# A nanobody against an Idiomarina DUF3293 protein

The target was a DUF3293 domain-containing protein from Idiomarina.

Target sequence: MDKQLMQAYQATNYVIDTQPPVTVRIGQSARALLKSATAIRSLSIITGYNPRSHRVSDAVNAAAHQRLRTAIHAVPGADIMATSVAQDPNQQWPDERGFLVANLSMEALSVLARGFDQHAVVWMPAPEFIAEVVVVDSSIA

Starting nanobody, numbered sequentially along the chain: EVQLVESGGGLVQAGGSLRLSCVASGITSKDPAMAWYRQPPGNERDWVATIILGLTKYADSVKGRFTVSRDNAKNTLYLQMNSLEPEDTATYYCWDIFRDIWGQGTLVTVSS

A model of the two together, with the target as the first chain:
Amino acid sequence: MDKQLMQAYQATNYVIDTQPPVTVRIGQSARALLKSATAIRSLSIITGYNPRSHRVSDAVNAAAHQRLRTAIHAVPGADIMATSVAQDPNQQWPDERGFLVANLSMEALSVLARGFDQHAVVWMPAPEFIAEVVVVDSSIA
Amino acid sequence: EVQLVESGGGLVQAGGSLRLSCVASGITSKDPAMAWYRQPPGNERDWVATIILGLTKYADSVKGRFTVSRDNAKNTLYLQMNSLEPEDTATYYCWDIFRDIWGQGTLVTVSS
Repeated sequence: MDKQLMQAYQATNYVIDTQPPVTVRIGQSARALLKSATAIRSLSIITGYNPRSHRVSDAVNAAAHQRLRTAIHAVPGADIMATSVAQDPNQQWPDERGFLVANLSMEALSVLARGFDQHAVVWMPAPEFIAEVVVVDSSIA
Repeated sequence: EVQLVESGGGLVQAGGSLRLSCVASGITSKDPAMAWYRQPPGNERDWVATIILGLTKYADSVKGRFTVSRDNAKNTLYLQMNSLEPEDTATYYCWDIFRDIWGQGTLVTVSS
């Protein structure tokens, strides 16, 4: 993955559409998003927007967003907890809508990300739920 | 270009079984996300089942009666339908979720 693209992910504000909204940043714990004592093993943020980091139309992004929702719902045990917006604080990259998902395995997350031509995802495993950027292995494209 | 072709539909008596196939051409992905939908006469398409990474999920109306599977070597998606009911009458479609490609459908008619 391009080093500049990795740095863009690391600078991003991941705004989670909860009440009140919660902002997640790489390197920070996302434990604030846990609503109760449950068997949540991981949290993830994934988007279908702007495949291969190239801007596409709003209509294309909206359609991809809905297809991603459908694919996530198909994974047993996975739960879409909220929608998200990835925001570049320098406004050099467009806002990208996505989902906060509980209990996706890394394998499922990687397949989903590759299916929507995404370079990376945000991974927040138990017990600390510290947000990490995980690069999708392009060798399995 | 990727194409999906469903087959295996037909007329079956209630309580019977059918196996639908969806053959994909031009797809080289090892881990596609695939789904079955159905459209009853005069109604909208309803979700039936999805498979990704060998993981499956079913609509409540078909759970325990239908089984989705995939043969990766043949790029073929299957839907095994058992204990068919007249309410299962529909045109069945396969869908490649990542590529947003639909097949043209295969008609299943379940007589009482």

All structures, and all verdicts on whether a mutation helped, hurt or preserved binding, came from computation rather than measurement.

## Step 1: I97Y

With I97Y in the nanobody's CDR3, the modelled interaction became much weaker. Isoleucine had rested against target R67 and hydrogen-bonded to it through the backbone. Tyrosine kept the bond but lay against T70 and A71 of the same helix, while binder I52 lost target V111. The larger ring may have disturbed the fit, and the starting sequence remained the working design.

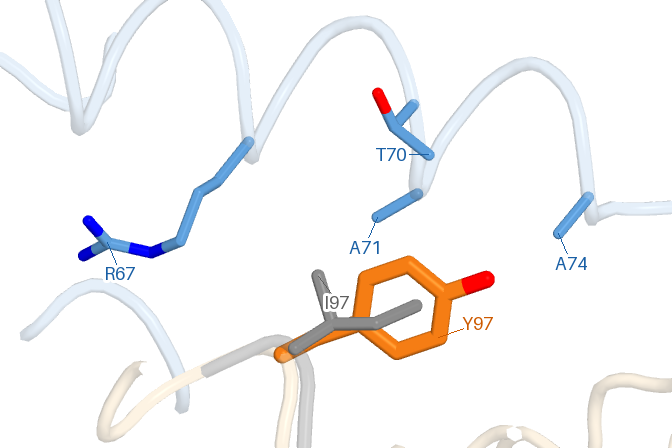
I97Y near target R67, T70 and A71, with the old side chain gray, the new one orange and target residues blue. Each close-up shows one of several predicted models, with close polar atoms joined by dashes; only those that persist from model to model count as bonds in the text.

## Step 2: L53R + F98V

The pair L53R + F98V was predicted to bind worse. In CDR2, arginine kept leucine's contact with target V111, lost E107 and A108, and brought positive charge near target R114. In CDR3, valine still reached target G115 and F116 but missed V111 and L112, which phenylalanine had covered. The pose shifted, rearranging other CDR2 contacts. Repulsion, lost nonpolar contact or both could have been responsible.

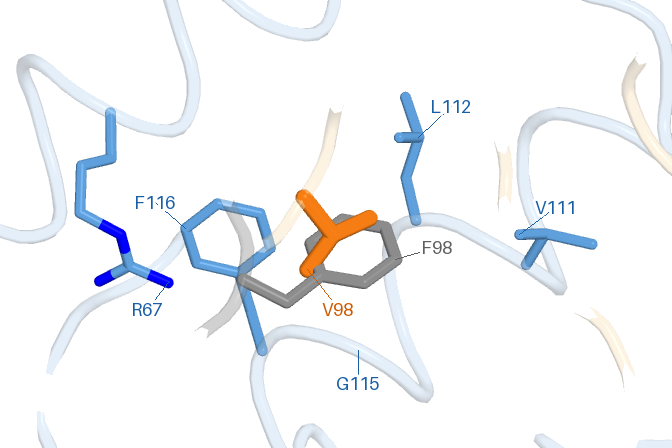
F98V with target R67, V111, L112, G115 and F116.

## Step 3: R99L

R99L, in CDR3, came out ahead in the prediction and entered the working design. Arginine and leucine alike only grazed target R67, so the contacts did not explain the gain. Removing a positive charge near that target arginine may have helped.

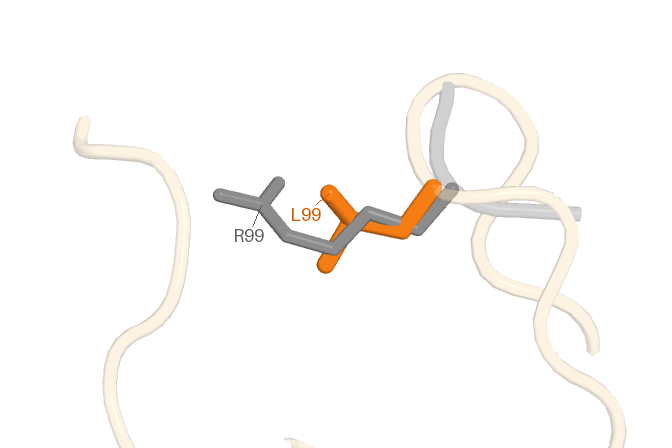
R99L, with no target residue close enough to be drawn.

## Step 4: T28V

Predicted binding was essentially unchanged by T28V. Neither threonine nor the similarly shaped valine made lasting contact with the target from this CDR1 position, so exchanging a hydroxyl for a methyl probably had little to act on. The working design kept threonine.

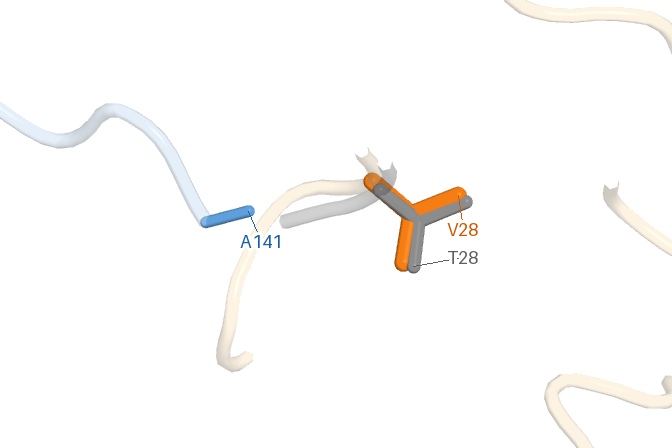
T28V with target A141.

## Step 5: F98I

F98I made the nanobody a much poorer predicted binder. Isoleucine preserved the backbone hydrogen bond to target R67 and the contacts with G115 and F116, but lost V111 and L112. Binder I52 also left target V111, and a salt bridge gained between binder D31 and target R114 did not compensate. The shorter side chain apparently could not span the patch covered by the ring.

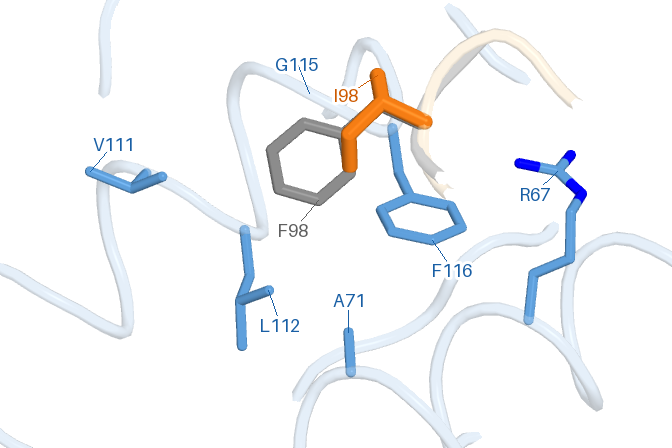
F98I among target R67, V111, L112, G115 and F116.

## Step 6: I97V

The modelled interaction weakened with I97V. Valine retained both the packing and the backbone hydrogen bond with target R67, and binder D31 gained the salt bridge to target R114. No lost contact accounted for the result, although a side chain shorter by one carbon may have fitted less snugly.

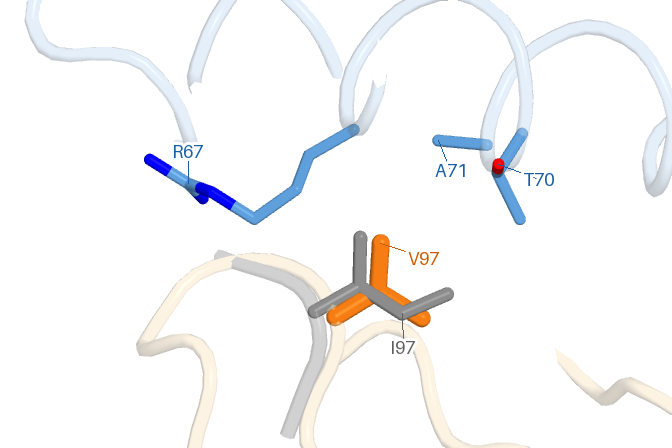
I97V beside target R67, T70 and A71.

## Step 7: L53Y + I97V

Together, L53Y + I97V came out behind the working design in the prediction. Tyrosine touched target E107 and V111 but gave up leucine's contact with A108, while valine kept isoleucine's contacts with target R67. Binder D31 paired with target R114, and binder L55 reached target V75. Since I97V alone had been unfavorable, tyrosine evidently offered no rescue, but its own effect remained uncertain.

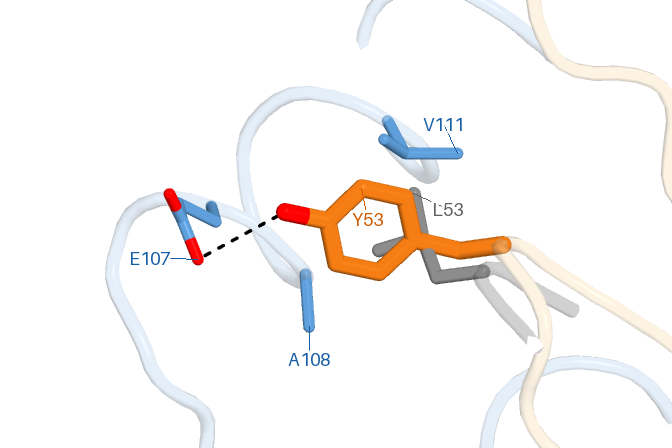
L53Y with target E107, A108 and V111.

## Step 8: F98L

With F98L, the nanobody was predicted to bind far worse. Leucine touched target V111 and G115 but lost L112, F116 and the backbone hydrogen bond to R67. Like valine and isoleucine, it covered only part of phenylalanine's site, suggesting that the breadth of the ring mattered beyond hydrophobicity alone.

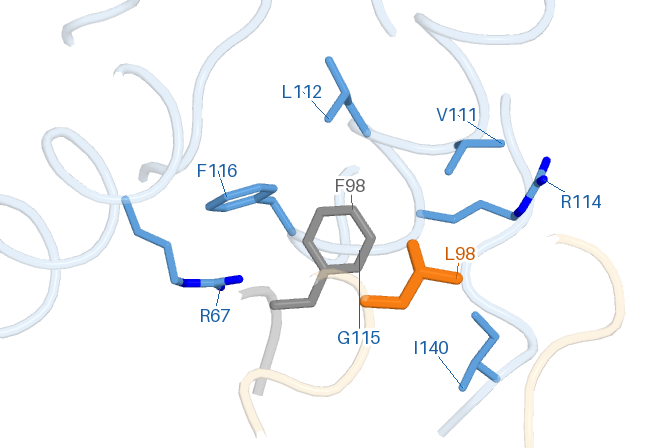
F98L near target R67, V111, L112, G115 and F116.

## Step 9: T50R

T50R, in CDR2, fell far behind in the prediction. Threonine had sat against target A74, whereas the arginine variant could not be placed reliably on the target. A long, charged side chain probably had too little room against this helix, though no dependable structure showed a clash.

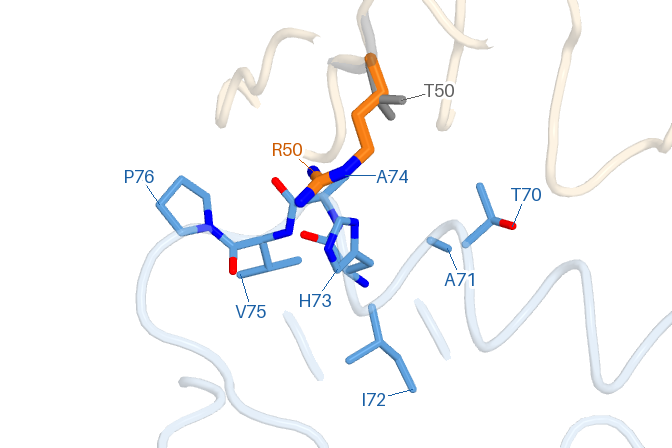
T50R laid onto the earlier design's pose, near target T70 to P76.

## Step 10: A33L

A33L strengthened the modelled interaction and joined R99L in the working design. Alanine at this CDR1 position had made no persistent contact, but leucine reached target A71 and A74. Binder I52 traded target L112 for V75, and binder K57 gained target P76. Alanines leave a shallow, nonpolar surface on a helix, and leucine plausibly filled the space above it.

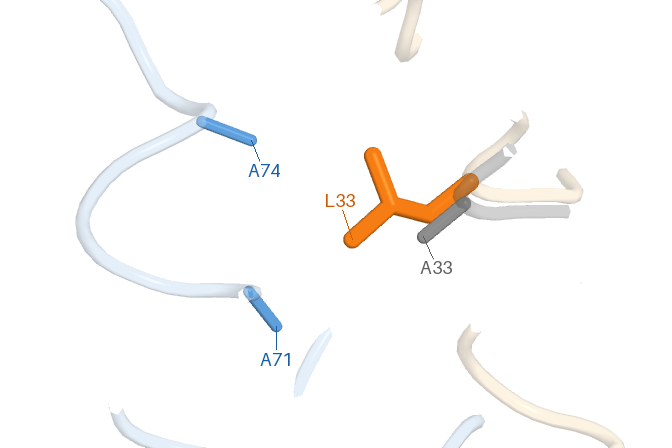
A33L with target A71 and A74.

## Step 11: L33P

The predicted interaction was far weaker after L33P. Proline lost leucine's contacts with target A71 and A74. Binder D31 and I52 both left target V111, and the side chain of binder I97 moved from target R67 to A71. Besides lacking leucine's reach, proline restricts the backbone and may have distorted CDR1.

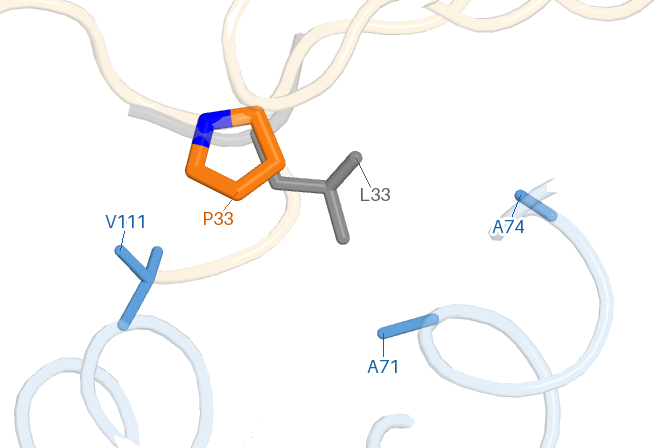
L33P near target A71, A74 and V111.

## Step 12: D31R + I52V

D31R + I52V gave a much poorer predicted binder. Aspartate in CDR1 had touched target V111, and isoleucine in CDR2 had touched both V75 and V111. The variant had no trustworthy binding orientation. Arginine might have repelled target R114, aspartate's partner in several earlier models, and valine might have underfilled its site, but the effects could not be separated.

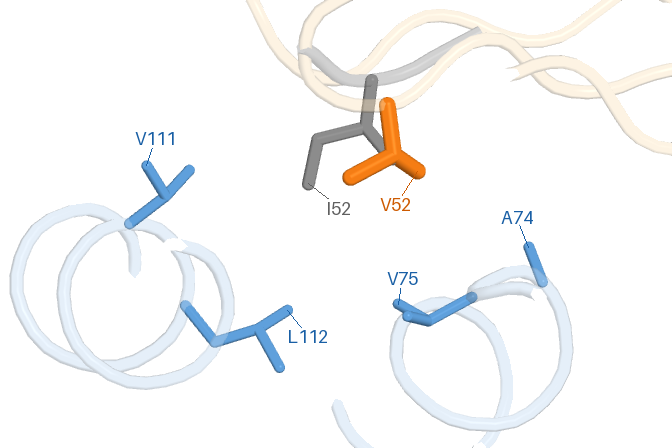
I52V with target A74, V75, V111 and L112.

## Step 13: I97D

I97D was predicted to bind much worse. Isoleucine had packed and hydrogen-bonded against target R67, while the aspartate variant yielded no reliable complex. An acid might seem a natural partner for arginine, but much of an arginine side chain is hydrocarbon. Taken with tyrosine and valine, the result suggested a need for a nonpolar group of isoleucine's size and shape.

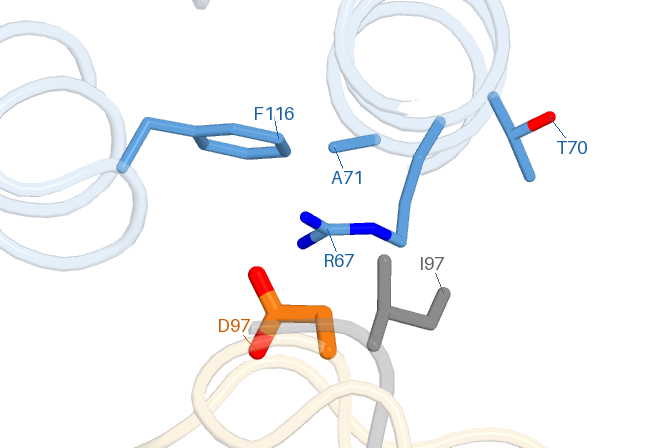
I97D laid onto the earlier design's pose, with target R67, T70, A71 and F116.

## Step 14: I52N

I52N left the modelled interaction far weaker. Isoleucine had lain against target V75 and V111, and with asparagine the binding position became uncertain. These valine side chains offer an amide no hydrogen-bond partner, so burying it there would probably have been costly.

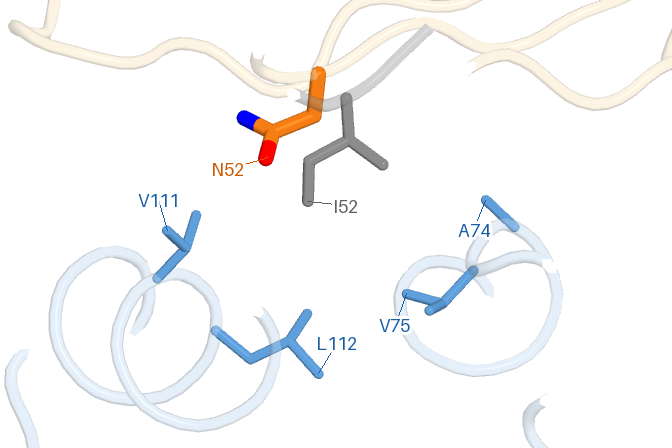
I52N near target A74, V75, V111 and L112.

## Step 15: M34Q + T50G

The combination M34Q + T50G was predicted to bind better and became the working design. Position 34 in CDR1 had no stable target contact as either methionine or glutamine. Glycine gave up threonine's contact with target A74, while binder I97 gained target A71. Removing bulk at position 50 may have let the helix settle more comfortably, consistent with arginine's poor showing there, but neither mutation was tested alone.

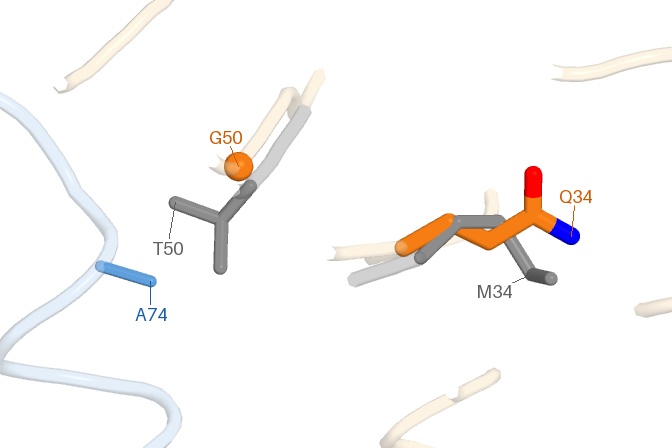
M34Q + T50G with target A74.

## What the predictions favored

The best design carried A33L + M34Q + T50G + R99L. It came out far ahead of the starting nanobody in the prediction, with a confidently modelled interface.

Final sequence: EVQLVESGGGLVQAGGSLRLSCVASGITSKDPLQAWYRQPPGNERDWVAGIILGLTKYADSVKGRFTVSRDNAKNTLYLQMNSLEPEDTATYYCWDIFLDIWGQGTLVTVSS

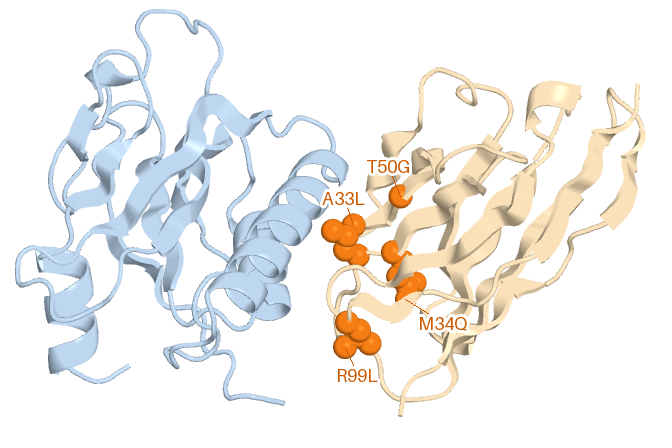
The final complex, with the target pale blue, the binder pale orange and side chains that differ from the start as orange spheres.

The predictions favored closely fitted nonpolar side chains against two target helices, one running through R67 to A74 and the other through E107 to F116. Binder position 98 did best with phenylalanine's broad ring across target V111, L112, G115 and F116. Position 97 preferred isoleucine, and position 33 a leucine reaching target A71 and A74. Binder I52 supplied hydrophobic contact with target V75 and V111, while L53, replaced only in paired mutations, covered target E107, A108 and V111.

Polar contacts accompanied this packing. Target R67 hydrogen-bonded to the backbone of binder I97 and F98 and formed a salt bridge with binder D100. Binder D31 paired with target R114, and binder K57 bonded to the backbone of target H73. Binder W95 lay against target R67 and T70, and binder L55 against target P76. Binder L55, K57, W95 and D100 were never varied, so their optimal side chains remained unknown.

On the binder, the predictions also favored leucine over arginine at 99, and glycine at 50 together with glutamine at 34. They argued against smaller aliphatic residues at 98, tyrosine, valine or aspartate at 97, asparagine at 52, proline at 33 and arginine at 50. More tentatively, they discouraged positive charge at 31 or 53, near target R114.